# Editing an antibody Fv against an archaeal periplasmic divalent cation tolerance protein

Target, periplasmic divalent cation tolerance protein: MIIVYTTCSSRKEAEKISMSLLRKKLAGCCNVFPVASAYLWKGKIEKAKEHSIIIKTSGKNFSAVEREIKRLNSYKIPCIEGWDVAHAEHNYASWFDRELKGAGKGREATGNRWKK

Starting Fv, numbered sequentially along each chain: VH: QVQLQQSDAELVKPGASVKISCKASGYDIADYRMHWAKQKPEQGLEWIGYIFAYNGDTKYNEKFKGKATLTADKSSSTAYMQLNSLTSEDSAVYFCKRGPDDHWGQGTTLTVSS VL: DIQMTQSPASLSVSVGETVTITCRASENIYGDLAWYQQKQGKSPQLLVYAADFLDDGVPSRFSGSGSGTQYSLKINSLQSEDFGSYYCQHDLNYPETFGGGTRLEIK

Structure prediction before any mutation:
Amino acid sequence: MIIVYTTCSSRKEAEKISMSLLRKKLAGCCNVFPVASAYLWKGKIEKAKEHSIIIKTSGKNFSAVEREIKRLNSYKIPCIEGWDVAHAEHNYASWFDRELKGAGKGREATGNRWKK
Amino acid sequence: QVQLQQSDAELVKPGASVKISCKASGYDIADYRMHWAKQKPEQGLEWIGYIFAYNGDTKYNEKFKGKATLTADKSSSTAYMQLNSLTSEDSAVYFCKRGPDDHWGQGTTLTVSS
Amino acid sequence: DIQMTQSPASLSVSVGETVTITCRASENIYGDLAWYQQKQGKSPQLLVYAADFLDDGVPSRFSGSGSGTQYSLKINSLQSEDFGSYYCQHDLNYPETFGGGTRLEIK
Repeated sequence: MIIVYTTCSSRKEAEKISMSLLRKKLAGCCNVFPVASAYLWKGKIEKAKEHSIIIKTSGKNFSAVEREIKRLNSYKIPCIEGWDVAHAEHNYASWFDRELKGAGKGREATGNRWKK
Repeated sequence: QVQLQQSDAELVKPGASVKISCKASGYDIADYRMHWAKQKPEQGLEWIGYIFAYNGDTKYNEKFKGKATLTADKSSSTAYMQLNSLTSEDSAVYFCKRGPDDHWGQGTTLTVSS
Repeated sequence: DIQMTQSPASLSVSVGETVTITCRASENIYGDLAWYQQKQGKSPQLLVYAADFLDDGVPSRFSGSGSGTQYSLKINSLQSEDFGSYYCQHDLNYPETFGGGTRLEIK
């Protein structure tokens, strides 16, 4: 399991990226949140209001996730960073793996809190 | 505030060319793709293509290849669509639109009349 | 190219009625679909993006739904300002084709 981090110019853009990844089973979870960004540009500190996405996926999906973010992100050079997940709670990790594979037999229509 | 201001309505003769402008304000035109669409009365909307002013990249609907040429001038913050070899079938309202945030120009009416 | 088949082409209804407009894609578009409203003589305005997200300022009586190849726009308790034309558009790939449109008129 890895986390992919990206930033977007708007909430709508972040929502479009998130839903595209989930619907294509390229991610199991996306968390969208507003951020106040500050960064160096031409020797000065610049500020922006942006939206970030934390994308939870498998390492094998990184290239496909990167391609989809680039397709939908308005930025010419979007931030796209991957982190290995060193530790995950066992039941969460197992559920996550099943959702990315298209779910195993026998768990159809469960009260799983991830399937609201 | 983002605004897209299109050039005025055009009345032209068959066989001519026209260049419709879309002037962007409130943002850097190089940061977003500019899309163009055609709308004939009672026939709905057709996607023409886009230009990405950052690097000049274009994508065209195959139907409009050879008919439309998309360009942009970053220094004037203006996108352009040139339509060639005009016929009465080119009479329509043409829109520019900034993707993905969906800001539209006001439309430019083109009338091709002999 | 992905074809978008929109129905009905026109509809006459009264204020207060519930309206459903549909869009069928020729292949799976994974919810990469927008709905637009267009008033006579105006540019289109976004209502719904990503199949079921309302754009900011759009009244809650509008809703989008669907998946795969089948999508719908629903207007509950129609208001007088809702009359006009409606279009779907996919943005899965290029060309980003529109549906043929639905003209919503007062009965």

All structures and binding outcomes here are computed predictions, not measurements.

## Mutant 1

Is predicted binding preserved when light-chain tyrosine 49 is changed to aspartate?

Prediction: No, it is greatly reduced. In the starting design, our first reference, this framework tyrosine hydrogen-bonds to target Arg11 and Glu15 and lies against Lys12, Glu15 and Lys16. The mutant cannot be placed reliably. Aspartate might seem suited to the lysines, but it probably covers too little of them and may repel Glu15.

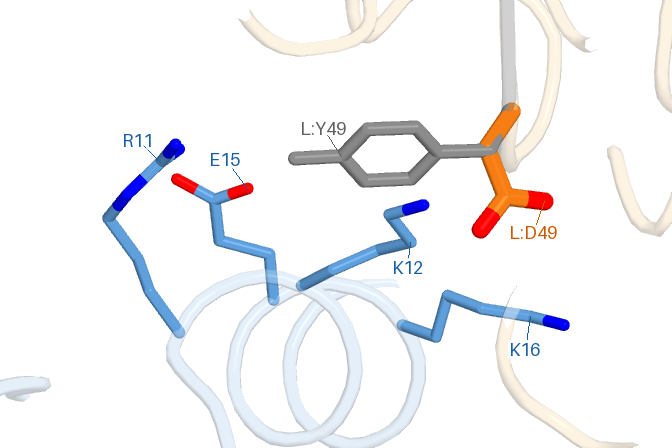
Light-chain tyrosine 49 to aspartate, overlaid on the earlier pose near target Arg11, Lys12, Glu15 and Lys16, with the old side chain gray, the new orange and target residues blue. Each close-up shows one of several predicted models, with close polar atoms joined by dashes; some don't hold up in repeat predictions, and the text doesn't count them.

## Mutant 2

Does changing light-chain leucine 92 to glutamate improve modelled binding, or is it a liability?

Prediction: It improves binding, and the mutant becomes the reference. Leucine, in CDR-L3, offers only a backbone hydrogen bond to target Arg71. Glutamate keeps this and adds salt bridges to target Lys24 and Arg71. That charge pairing apparently outweighs the loss of light-chain Asp32's bridge to Lys24 and heavy-chain Asp101's hydrogen bond to target Ser10.

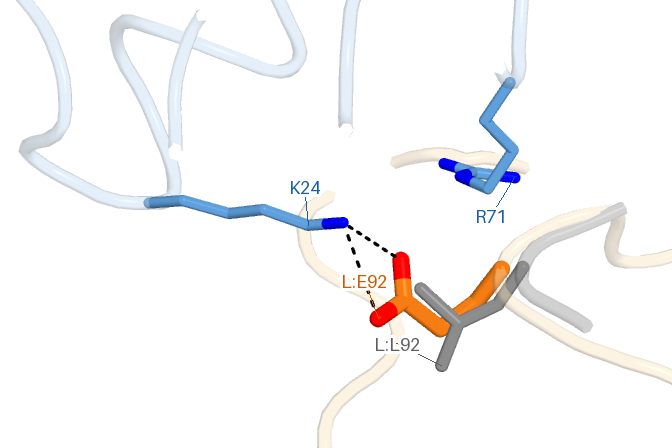
Light-chain leucine 92 to glutamate, with target Lys24 and Arg71.

## Mutant 3

I need a binder predicted to be at least as good as the reference. Does light-chain alanine 50 to glycine clear that bar?

Prediction: No, it falls far short. The backbone of this CDR-L2 alanine hydrogen-bonds to target Arg23, whereas the mutant has no dependable placement. Glycine could make the same bond, so the contacts leave the drop unexplained. Losing the methyl group may loosen the loop.

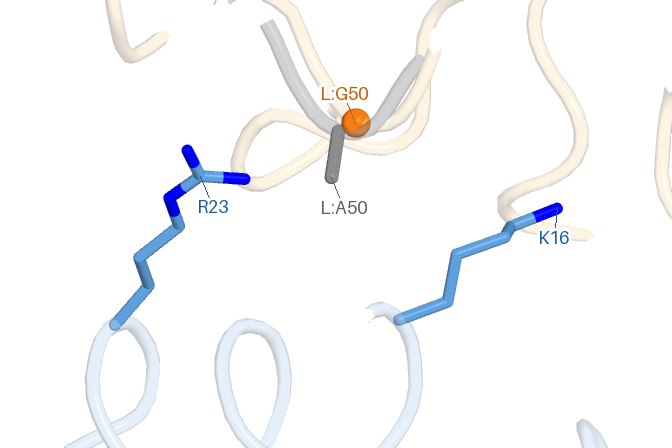
Light-chain alanine 50 to glycine, with target Lys16 and Arg23.

## Mutant 4

Is computed binding enhanced by changing light-chain tyrosine 49 to methionine?

Prediction: No, it is sharply diminished. Tyrosine hydrogen-bonds to target Arg11 and Glu15 while resting against Lys12 and Lys16. With methionine, the arrangement of the complex is uncertain. Since an acid and a flexible hydrophobic chain both fare badly, this helical surface seems to favor a flat ring with a hydroxyl.

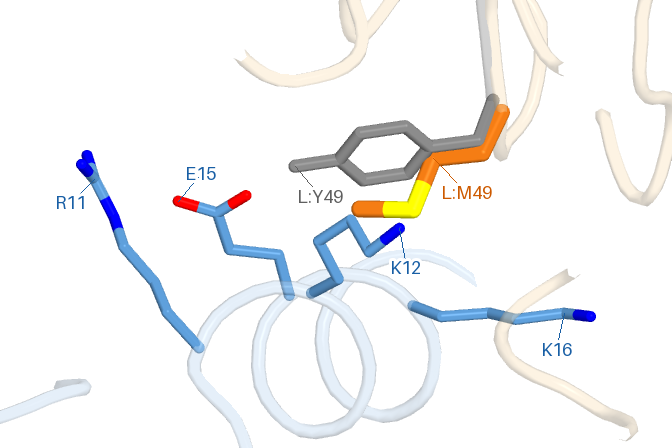
Light-chain tyrosine 49 to methionine, with target Arg11, Lys12, Glu15 and Lys16.

## Mutant 5

Tell me if heavy-chain aspartate 102 to glutamate compromises predicted binding.

Prediction: No, binding is intact, and the reference stays. In CDR-H3, aspartate grazes target Lys12 and glutamate grazes Lys16. Nearby, heavy-chain Pro100 and Asp101 gain contacts with target Glu13 and Ser10, while light-chain Leu46 leaves Lys12. Either acid appears too peripheral to matter much.

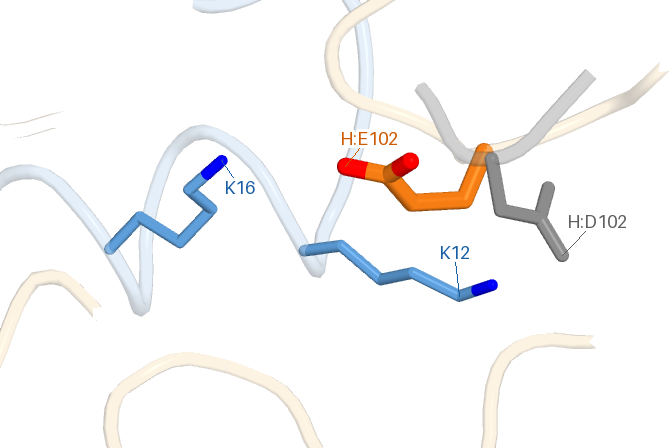
Heavy-chain aspartate 102 to glutamate, with target Lys12 and Lys16.

## Mutant 6

Where does heavy-chain aspartate 31 to leucine stand relative to the reference in modelled binding?

Prediction: Level with the reference, and it is not adopted. This CDR-H1 aspartate forms a salt bridge with target Lys76 in the starting design, but in the reference it only brushes Ser74. Leucine brushes target Ser74 and Tyr75. Such light contact may explain why exchanging charge for hydrophobicity does so little.

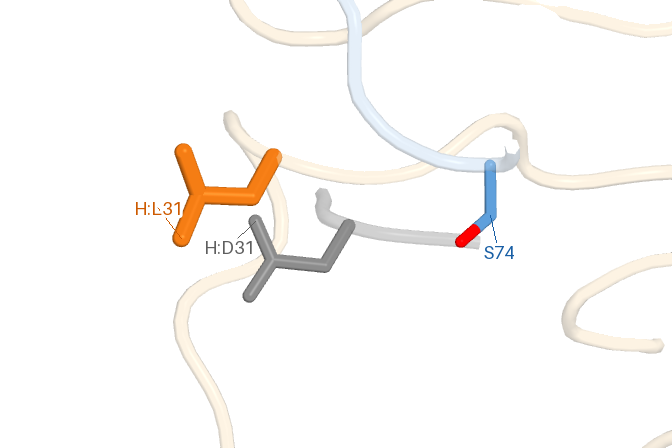
Heavy-chain aspartate 31 to leucine, with target Ser74.

## Mutant 7

Is predicted binding preserved when light-chain tyrosine 30 is changed to aspartate?

Prediction: No, it is greatly reduced. This CDR-L1 ring lies against target Arg23 and Lys24, and the mutant yields no trustworthy complex. Arginine and lysine have long hydrocarbon stems beneath their charges. A ring can cover those stems, and a short acid probably cannot make up for it.

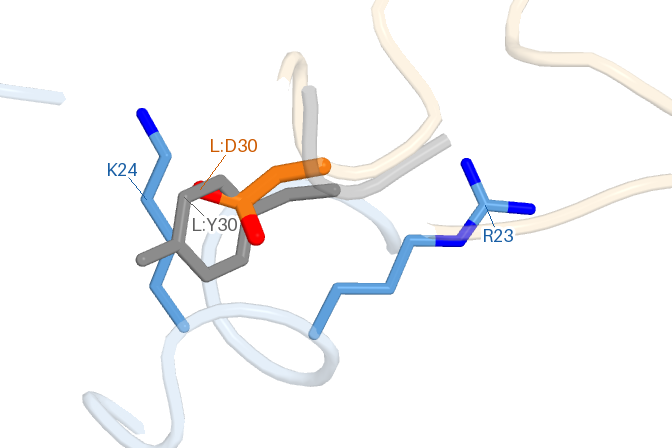
Light-chain tyrosine 30 to aspartate, with target Arg23 and Lys24.

## Mutant 8

Do heavy-chain aspartate 31 to asparagine and heavy-chain tyrosine 32 to histidine together improve modelled binding, or are they a liability?

Prediction: They improve binding, and both enter the reference. In CDR-H1, asparagine skims target Ser74 and Tyr75, where aspartate skims only Ser74. Histidine keeps tyrosine's contact with Ser74 but loses its hydrogen bond to target Ser9. Light-chain Ala50 also meets target Lys16. These shifts do not clearly explain the gain, and neither edit can be credited alone.

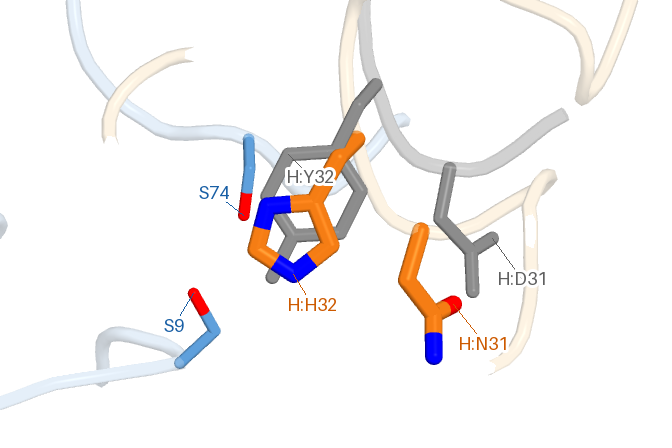
Heavy-chain aspartate 31 to asparagine and tyrosine 32 to histidine, with target Ser9 and Ser74.

## Mutant 9

I need predicted binding at least as good as the reference's. Does heavy-chain phenylalanine 52 to histidine clear that bar?

Prediction: Yes, and surpasses it by far, becoming the reference. In CDR-H2, phenylalanine simply leans on target Lys76. Histidine does so too, and hydrogen-bonds to the backbone of Ser74 and Lys76. Its ring nitrogens likely suit a loop with exposed peptide groups.

Heavy-chain Asn31, Tyr54 and Asp57 also settle against target Tyr75, Ile77 and Lys76, respectively. Light-chain Tyr49 gives up its bond to target Arg11 and its packing against Glu15, and light-chain Ala50 leaves Lys16.

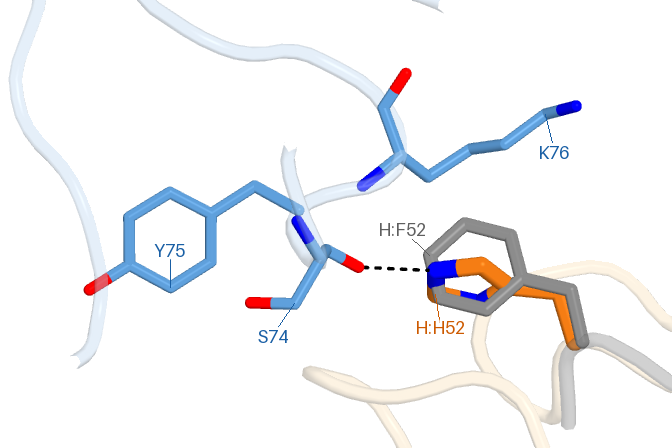
Heavy-chain phenylalanine 52 to histidine, with target Ser74, Tyr75 and Lys76.

## Mutant 10

Is computed binding enhanced by changing heavy-chain arginine 33 to leucine?

Prediction: No, it is diminished. This CDR-H1 arginine hydrogen-bonds to the backbone of target Lys70 and Asn73, while leucine makes no lasting contact. Heavy-chain His52 also loses its bond to target Lys76, among other shifts. Arginine's reach and hydrogen-bond donors probably help anchor this region, despite the target's positive charge there.

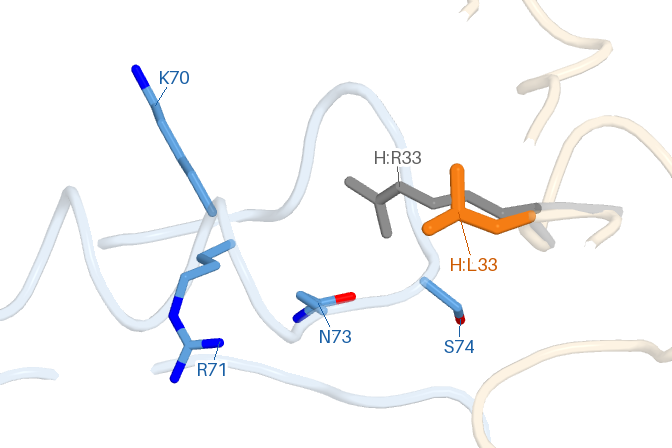
Heavy-chain arginine 33 to leucine, with target Lys70, Arg71, Asn73 and Ser74.

## Mutant 11

Tell me if heavy-chain asparagine 31 to tyrosine, combined with light-chain tyrosine 30 to alanine, compromises predicted binding.

Prediction: Yes, severely. Heavy-chain Tyr31 still meets target Tyr75 but lacks asparagine's backbone hydrogen bond to Ser74. Light-chain Ala30 touches target Lys24 but no longer covers Arg23. Losing the light-chain ring is a plausible cause, given the aspartate result there, but the edits are not separated.

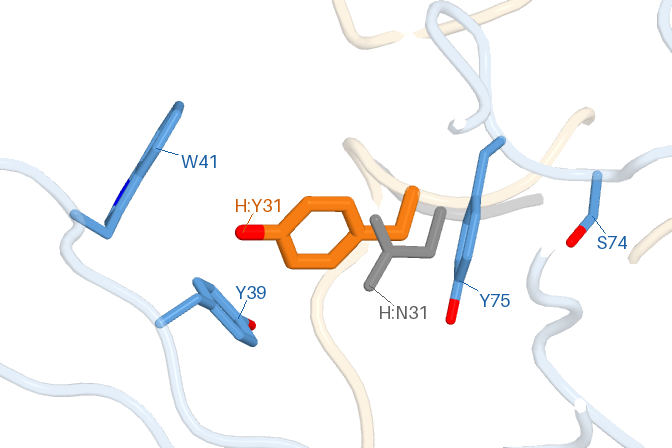
Heavy-chain asparagine 31 to tyrosine, with target Tyr39, Trp41, Ser74 and Tyr75.

## Mutant 12

Where does heavy-chain aspartate 101 to proline, combined with light-chain tyrosine 94 to threonine, stand in modelled binding?

Prediction: Level with the reference, which stays. The CDR-H3 aspartate lies against target Lys16, forms a salt bridge with it and makes a backbone hydrogen bond to Lys12. Proline instead rests against target Ser10. Neither residue at light-chain 94, in CDR-L3, contacts the target consistently. A new bridge from light-chain Asp56 to Lys12 may offset the losses.

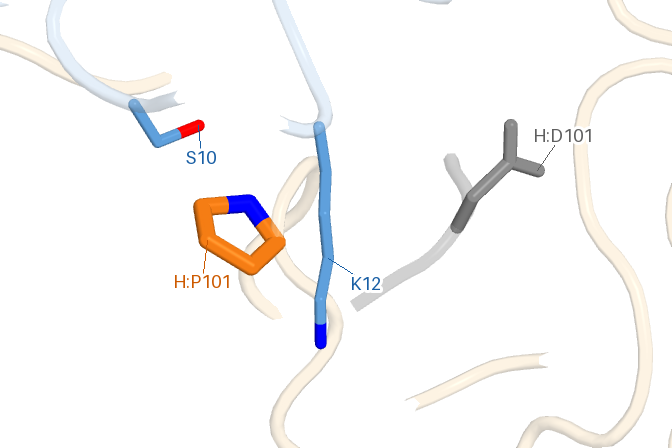
Heavy-chain aspartate 101 to proline, with target Ser10 and Lys12 and the old binder overlaid on the new pose.

## Mutant 13

Is predicted binding preserved when heavy-chain aspartate 101 is changed to serine?

Prediction: Yes, essentially preserved, though the edit is not kept. Serine gives up aspartate's contacts with target Lys16 and its backbone bond to Lys12, which it now merely grazes. The salt bridge therefore seems dispensable, perhaps because light-chain Asp91 also pairs with Lys16.

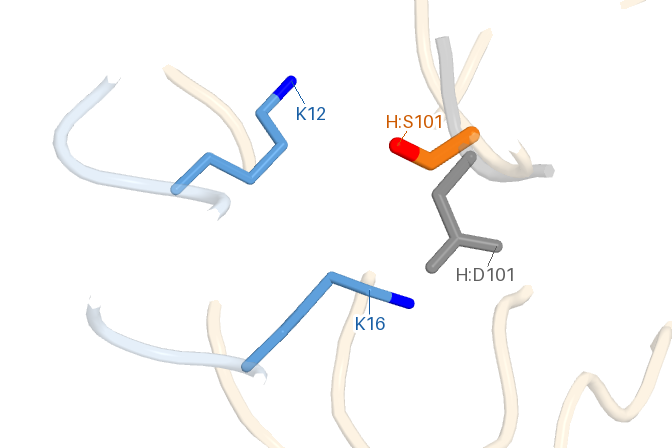
Heavy-chain aspartate 101 to serine, with target Lys12 and Lys16.

## Mutant 14

Do heavy-chain histidine 52 to asparagine and light-chain glutamate 92 to aspartate together improve modelled binding, or are they a liability?

Prediction: They are a major liability. Asparagine loses histidine's hydrogen bonds to the backbone of target Ser74 and Lys76, and hardly reaches either residue. Heavy-chain Tyr54 and Asp57 also lose packing against that loop. Light-chain Asp92 retains glutamate's bridges to target Lys24 and Arg71. This points toward the histidine edit, although neither is tested alone.

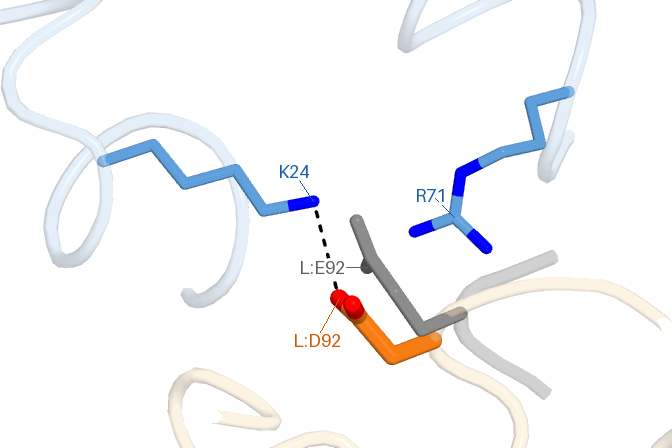
Light-chain glutamate 92 to aspartate, with target Lys24 and Arg71.

## Mutant 15

I need predicted binding at least as good as the reference's. Does heavy-chain aspartate 101 to glutamate clear that bar?

Prediction: Yes, it matches the reference without replacing it. Glutamate keeps the salt bridge to target Lys16 but drops aspartate's packing there and its backbone bond to Lys12. Heavy-chain Pro100 now meets Lys16, and heavy-chain Asp102 pairs with Lys12. The position again appears tolerant.

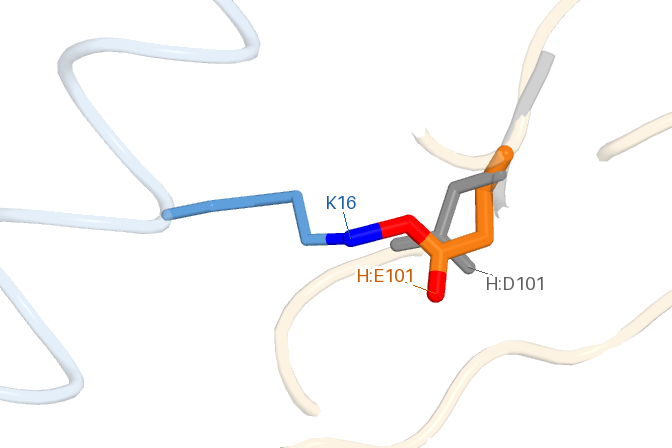
Heavy-chain aspartate 101 to glutamate, with target Lys16.

## Mutant 16

Is computed binding enhanced by changing light-chain tyrosine 30 to arginine?

Prediction: No, it is diminished. Tyrosine spans target Arg23 and Lys24, whereas arginine rests only against Lys24 and brings positive charge to a positive patch. Since aspartate also fares poorly, lost ring coverage is a likelier common cause than charge alone.

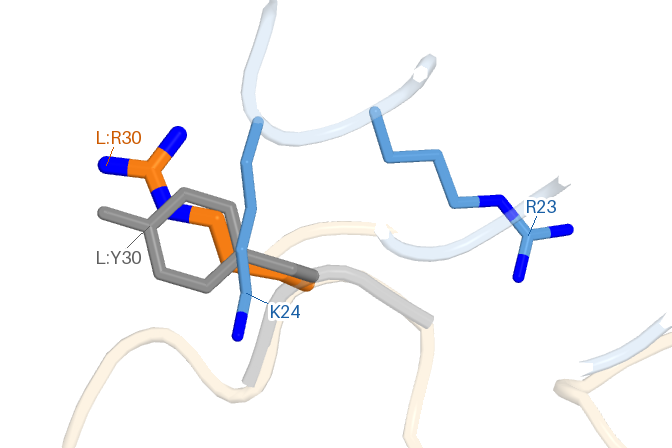
Light-chain tyrosine 30 to arginine, with target Arg23 and Lys24.

## Mutant 17

Tell me if heavy-chain asparagine 55 to tryptophan compromises predicted binding.

Prediction: Yes, binding is compromised. In CDR-H2, asparagine sits against target Lys76, and tryptophan reaches Ile77 as well. However, heavy-chain Arg33 and His52 lose hydrogen bonds to the backbone of target Lys70 and Lys76, respectively, and heavy-chain Tyr54 leaves Lys76. The bulky ring probably disturbs its neighbors more than new CDR-H3 contacts can repay.

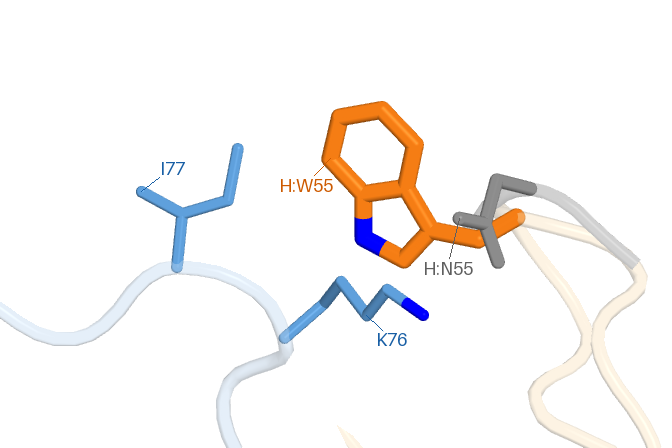
Heavy-chain asparagine 55 to tryptophan, with target Lys76 and Ile77.

## What this target wants from a binder

The best design is mutant 9, with a confidently modelled interface and far better predicted binding than the start. It carries light-chain leucine 92 to glutamate, plus heavy-chain aspartate 31 to asparagine, tyrosine 32 to histidine and phenylalanine 52 to histidine.

Final sequence: VH: QVQLQQSDAELVKPGASVKISCKASGYDIANHRMHWAKQKPEQGLEWIGYIHAYNGDTKYNEKFKGKATLTADKSSSTAYMQLNSLTSEDSAVYFCKRGPDDHWGQGTTLTVSS VL: DIQMTQSPASLSVSVGETVTITCRASENIYGDLAWYQQKQGKSPQLLVYAADFLDDGVPSRFSGSGSGTQYSLKINSLQSEDFGSYYCQHDENYPETFGGGTRLEIK

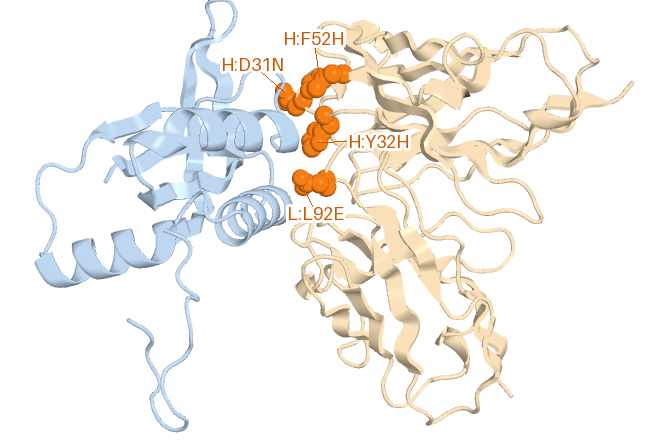
The whole final complex, with the target pale blue, the binder pale orange and side chains that differ from the start as orange spheres.

Against the target's basic helices, the predictions favor light-chain rings and well-placed acids. Tyr49 covers target Lys12 and Lys16 and hydrogen-bonds to Glu15, Tyr30 covers Arg23 and Lys24, and Glu92 pairs with Lys24 and Arg71. Alanine is preferred to glycine at light-chain 50. Light-chain Asp32, Asp52, Asp55 and Asp91 also form salt bridges, though their importance is untested.

Along target Lys70 to Ile77, the predictions favor heavy-chain side chains that hydrogen-bond to the backbone, namely Arg33 and His52, supported by the Asn31 and His32 pair. Heavy-chain positions 101 and 102 tolerate the substitutions tried.

The predictions argue against trading the light-chain tyrosines at 30 and 49 for charge, removing those heavy-chain hydrogen-bonding groups, or crowding heavy-chain 55 with a large ring.